# A nanobody against the human parechovirus 2 peptidase C3 domain

Target, the peptidase C3 domain of the viral polyprotein: APYDGQLEHIISQMAYITGSTTGHITHCAGYQHDEIILHGHSIKYLEQEEELTLHYKNKVFPIEQPSVTQVTLGGKPMDLAIVKCKLPFRFKKNSKYYTNKIGTESMLIWMTEQGIITKEVQRVHHSGGIKTREGTESTKTISYTVKSCKGMCGGLLISKVEGNFKILGMHIAGNGEMGVAIPFNFLKNDM

Starting nanobody: QVQLVESGGGLVQPGGSLRLSCAASGFDFSKHHMIWVRQAPGKGPEWIAYILHDGSVNRDDSTKGRFTISRDNAKNTLYLQMTSLKPEDTALYYCARPRAFAPGFAYRGPGTQVTVSS

Co-folded model of the target and the binder:
């Protein structure tokens, strides 16, 4: 495949959480150390589950007594949450792969039961706030043209910048022709 | 009412082996993930192995290959096989049914003492 090896640094941070009560699945990404990023609106569904299991690199880990921080920018919601929990491994500081630059090629990448799927997206641009009919609210978004596919929520929006794929953000919604992601770049820190 | 009862602990020399058992009752054991936890004096609890309801475990044992968790759903029993025991493995070992957002391990047994000493 034309992307062999080019996406390893993106794929290596991708994970998902399953809930035992309803079978709920939330896709997420390693942020750094013992912290993961997922959509802020997903926290309420995770809180309804008795048991939570993190699935990462085909291994399973219990999530117990996580510390949850809903993310804001300037005091306003961004529909992201940072979840900190005890893990027997540590994520690398994946914020080094975040960008606001829209490169020459952009796509969504997400996990399915059959493996990793990529889909090119068009007309990627920074956009303002959003409030979905489900009540999700974010003060900044990234918008793009894409045909919706099942399971894209929680997938990563990536773009090729100076020859390397970087992460623009995490996909939350689409309406058949348009997609919306929450940007990650404001989460960069000095380490 | 949920009950978990551990057994199989005791005094063992360094390099020795023990097999811990956890008998479960009062709930449908076959529907729940289970965890082994240890607590050494003066230290907080440390989970050491996790097994899903269907028996799935990580292939690369996070306990450095010395401890193996397993379950027998027909007998409502959870096991921990311990090998190559070291003095630093001395602790109270207990099984638990984990809960994500509840304080501590909501359903746990009283534990079984493992002491590794010459």

The target site combines acidic loops (Glu50, Glu51, Glu64), a strand from Lys59 to Pro62, and a hydrophobic patch (Leu46, Leu52, Pro66, Val68). Numbering is sequential along each chain, without an antibody scheme. All structures and outcomes are computed, not measured. Each variant starts from the template, the best design so far.

## Framework and CDR3 around target Glu64

Variant 1 changes isoleucine 35 to tryptophan in CDR1, where the isoleucine grazes target Pro62 and Glu64. Once this change is introduced, the predicted interaction weakens. The binder cannot be placed reliably, perhaps because the indole is too bulky here.

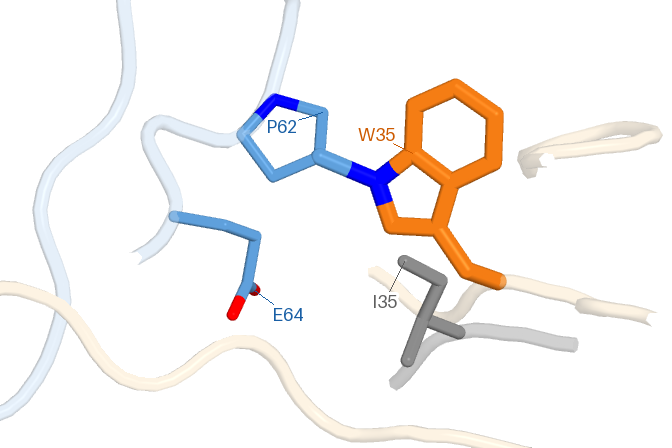
Isoleucine 35 to tryptophan near target Pro62 and Glu64, with the old side chain gray, the new orange and target residues blue. Only one of the repeated predictions is pictured each time, with dashes for its possible hydrogen bonds; the text goes by what most predictions agree on, which may be fewer bonds.

Variant 2 changes isoleucine 35 to tyrosine, phenylalanine 101 to histidine and phenylalanine 105 to lysine. Binder Phe101 covers the hydrophobic patch, and Phe105 meets target Glu64. This set is flagged as a possible gain in predicted affinity and becomes the template. Binder Tyr35 lies against target Pro62 and hydrogen-bonds to Glu64. Binder His101 bonds to the target Leu46 backbone but covers less of the patch, while Lys105 only brushes target Gln65. The new hydrogen bonds may help, though no change is isolated.

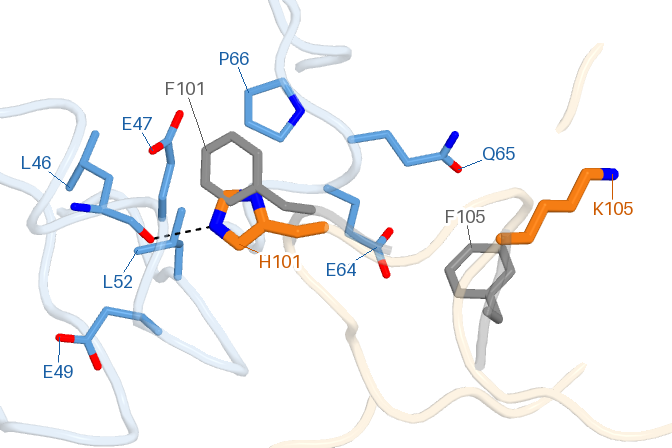
Phenylalanine 101 to histidine and phenylalanine 105 to lysine, with target Leu46, Glu64 and Pro66.

Variant 3 changes proline 98 to arginine, alanine 102 to tyrosine and lysine 105 to glutamine. The proline rests on target Glu64, and the others skim target Gln65. Relative to the template, this variant is predicted to bind worse. Binder Arg98 forms a salt bridge with target Glu64, but Tyr102 and Gln105 find no lasting partner. The pose shifts and binder Tyr35 loses its packing, which may outweigh the bridge.

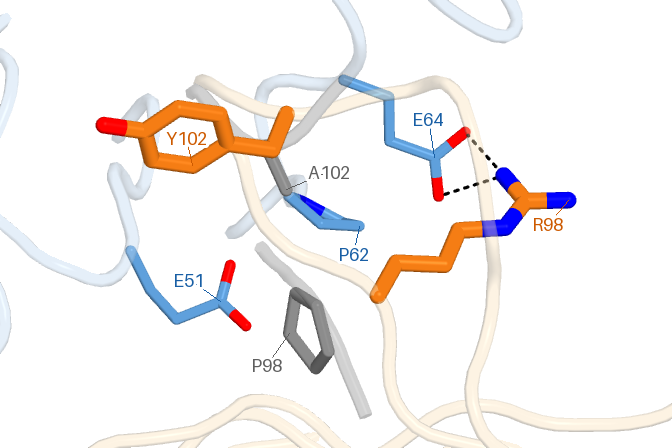
Proline 98 to arginine and alanine 102 to tyrosine, with target Glu51, Pro62 and Glu64.

Variant 4 changes only proline 98 to lysine, beside target Glu64. With this lysine built in, the target is expected to find an essentially unchanged partner, so the template stays. A salt bridge to target Glu64 appears, possibly offset by lost packing from binder Tyr35 and Trp47.

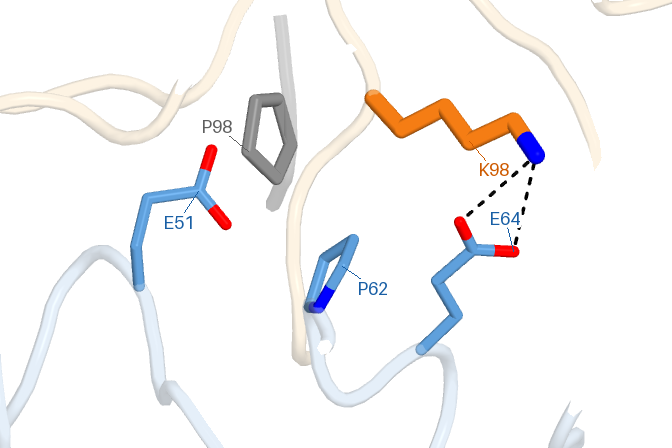
Proline 98 to lysine, with target Glu51, Pro62 and Glu64.

## The CDR2 edge and the CDR3 tip

Variant 5 changes valine 57 to alanine, at a CDR2 position with no persistent target contact. Once alanine is introduced, the modelled interaction strengthens greatly, and this becomes the template. The alanine makes no stable contact either, although binder His32 gains packing against target Glu51. The contacts do not explain so large an effect.

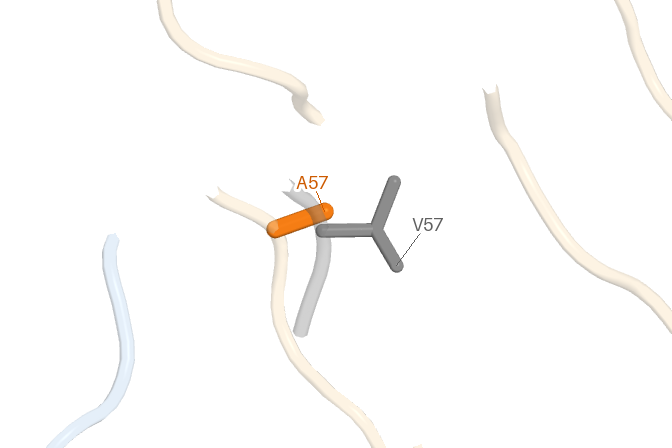
Valine 57 to alanine, with no target residue close enough to draw.

Variant 6 changes histidine 32 to arginine, tyrosine 35 to isoleucine and histidine 101 to tryptophan. The old residues hydrogen-bond to target Glu51, Glu64 and the Leu46 backbone, respectively. The flag is for little or no change in predicted affinity, and the template stays. Binder Arg32 pairs with target Glu50 and Trp101 spans the hydrophobic patch, but Ile35 cannot hydrogen-bond to target Glu64. Gains and losses may cancel.

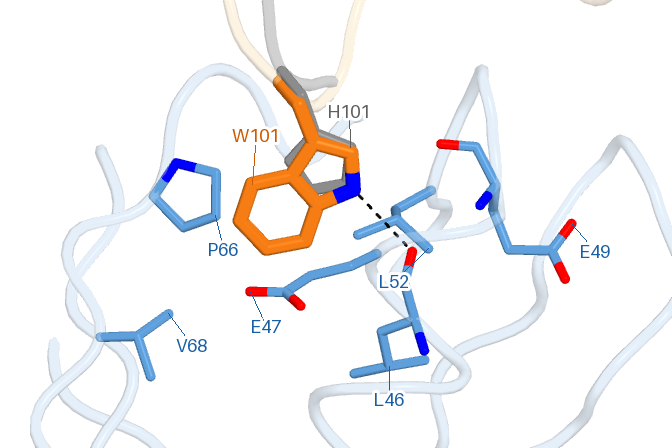
Histidine 101 to tryptophan, with target Leu46, Leu52, Pro66 and Val68.

Variant 7 changes asparagine 58 to aspartate, proline 98 to lysine and arginine 99 to lysine. The asparagine bonds to the target Val60 backbone, the proline touches target Glu51 and Glu64, and the arginine's backbone bonds to that same Glu64. Relative to the template, predicted binding is far worse. No dependable pose emerges. Since binder Lys98 alone was tolerated, one suspect is Asp58, which lacks asparagine's hydrogen-bond donor.

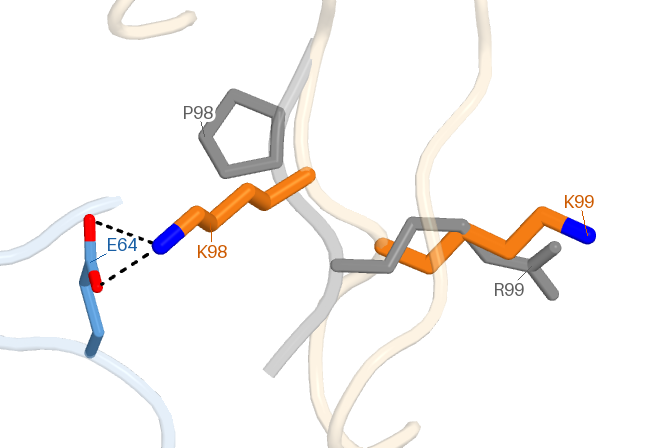
Proline 98 to lysine and arginine 99 to lysine near target Glu64, with the old binder laid onto the new pose.

Variant 8 changes serine 56 to lysine, proline 98 to lysine, arginine 99 to lysine and histidine 101 to tryptophan. The serine has no regular partner, the proline and arginine contact target Glu64, and the histidine borders the patch. If these changes are made, the target is expected to find a looser partner. Binder Lys98 and Lys99 form salt bridges with target Glu64 and Glu50, yet binder Tyr50 loses its hold on target Thr53. The bridges may come at the cost of fit along the strands.

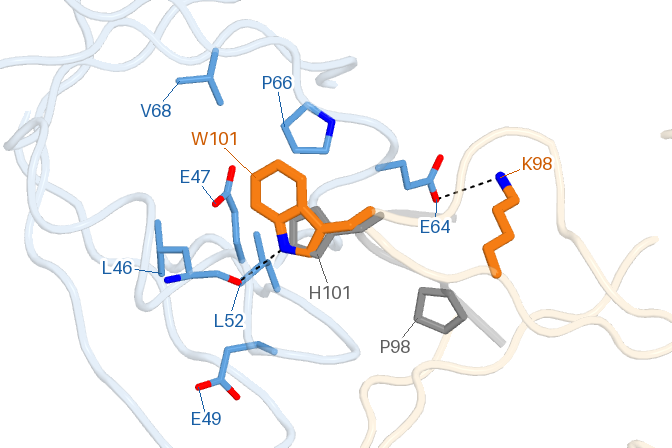
Histidine 101 to tryptophan and proline 98 to lysine, with target Leu46, Leu52 and Glu64.

Variant 9 changes serine 56 to lysine, arginine 99 to lysine and histidine 101 to tryptophan again, now with lysine 105 to tyrosine, at a position currently free of stable contact. Once these are introduced, the computed interaction strengthens, giving a new template. Binder Lys56 reaches target Val60, and Trp101 covers the patch while bonding to the target Leu46 backbone. Both also do so in variant 8, so the difference probably involves keeping binder Pro98 or adding Tyr105, though the latter makes no lasting contact.

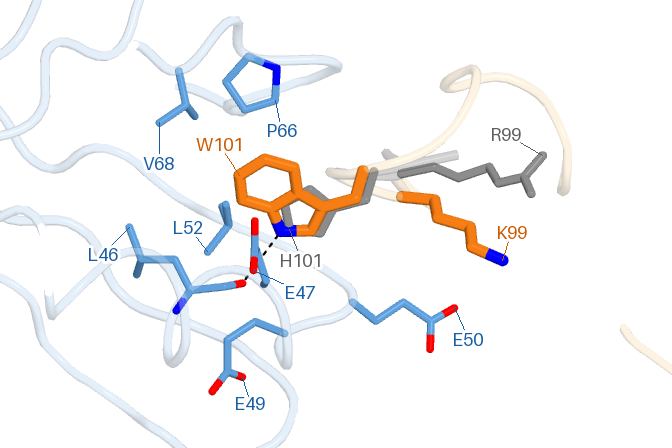
Histidine 101 to tryptophan and arginine 99 to lysine, with target Leu46, Glu50 and Val68.

## The target strands and neighbouring acidic loops

Variant 10 changes lysine 56 to tryptophan, where the lysine leans on target Val60. It is flagged as probably neutral for predicted affinity and is not kept. The ring touches target Lys59 and Val60, while binder Leu52 loses target Thr53, suggesting an even trade.

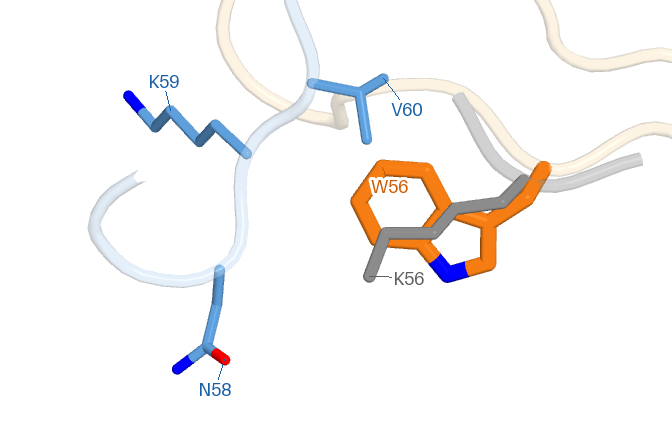
Lysine 56 to tryptophan, with target Asn58, Lys59 and Val60.

Variant 11 changes tyrosine 35 to arginine, tyrosine 50 to isoleucine and proline 103 to asparagine. Binder Tyr35 bonds to target Glu64, Tyr50 bonds to target Thr53 and lies across the strand, and Pro103 grazes target Gln65. Relative to the template, this variant is predicted to bind far worse. Its placement is uncertain. Losing the ring at position 50 is a plausible cause, though not isolated here.

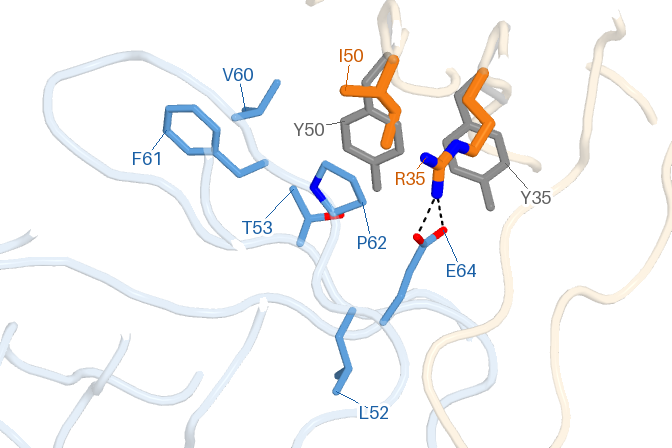
Tyrosine 50 to isoleucine and tyrosine 35 to arginine, with target Thr53, Val60, Pro62 and Glu64.

Variant 12 changes alanine 57 to isoleucine, proline 98 to arginine, lysine 99 to arginine and tryptophan 101 to tyrosine. In that order, the old residues brush target Val60, touch Glu51, skim Glu50 and Glu64, and cover the patch. With these built in, the target is expected to find a much looser partner. Both arginines form salt bridges, but the tyrosine misses target Leu46 and Val68, and binder His32 loses target Glu51. Poorer patch coverage may contribute, as may renewed bulk at position 57.

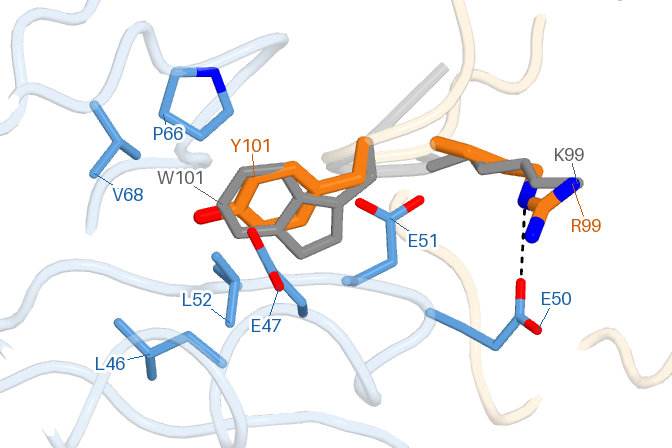
Tryptophan 101 to tyrosine and lysine 99 to arginine, with target Leu46, Glu50 and Val68.

Variant 13 changes histidine 32 to arginine, tyrosine 35 to isoleucine and proline 98 to lysine. The histidine and proline contact target Glu51, and the tyrosine bonds to target Glu64. Once these are introduced, the predicted interaction strengthens, and this becomes the template. Binder Arg32 forms a salt bridge with target Glu50, and Ile35 sits against target Pro62. Target Glu64 now touches binder Lys98 and hydrogen-bonds to binder Trp47 and Tyr105. These replacement bonds may explain why changes that brought no gain earlier help in this setting.

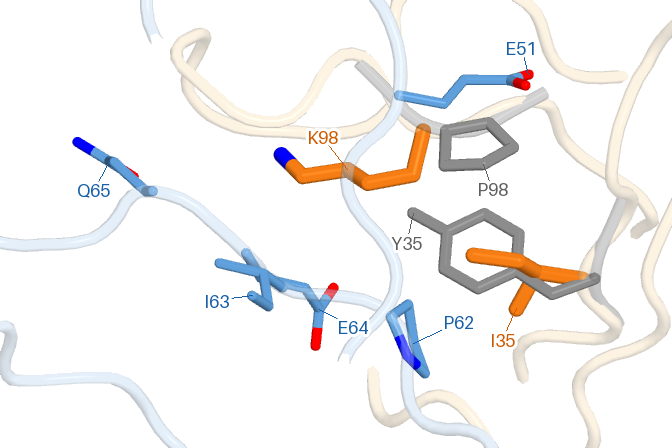
Proline 98 to lysine and tyrosine 35 to isoleucine, with target Glu51, Pro62 and Glu64.

Variant 14 changes tyrosine 50 to asparagine, where the tyrosine contacts target Thr53, Val60, Phe61 and Pro62. The flag is a possible large loss of predicted affinity. No reliable pose remains, suggesting that a short amide cannot replace the ring and its hydroxyl.

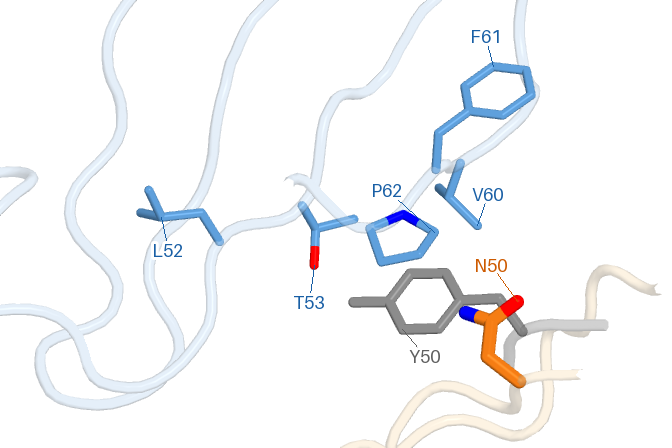
Tyrosine 50 to asparagine, with target Thr53, Val60, Phe61 and Pro62.

## The whole interface

Variant 13 is the best overall, with a confidently modelled interface and far better predicted binding than the start.

Final nanobody: QVQLVESGGGLVQPGGSLRLSCAASGFDFSKRHMIWVRQAPGKGPEWIAYILHDGKANRDDSTKGRFTISRDNAKNTLYLQMTSLKPEDTALYYCARKKAWAPGYAYRGPGTQVTVSS

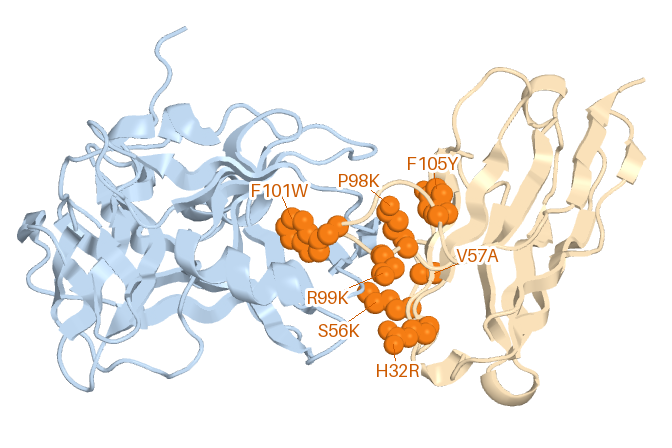
The final complex, with the target pale blue, the binder pale orange and side chains that differ from the start as orange spheres.

The predictions favor two aromatic anchors on the binder: Tyr50 across the target strands and Trp101 on the hydrophobic patch, although the tryptophan is only tested alongside other changes. Binder Trp47 adds packing, Asn58 and Ala100 hydrogen-bond to the target backbone, and Asp60 pairs with target Lys59. At the acidic loops, the favored design sets binder Arg32 and Arg97 against target Glu50 and offers hydrogen-bond donors to target Glu64. A small alanine at binder position 57 gives the clearest gain from a single change, for reasons the contacts leave open.

The predictions disfavor replacing binder Tyr50, placing tryptophan at 35 and, less certainly, aspartate at 58. Extra salt bridges from CDR3 bring no predicted gain when existing packing is lost along the way.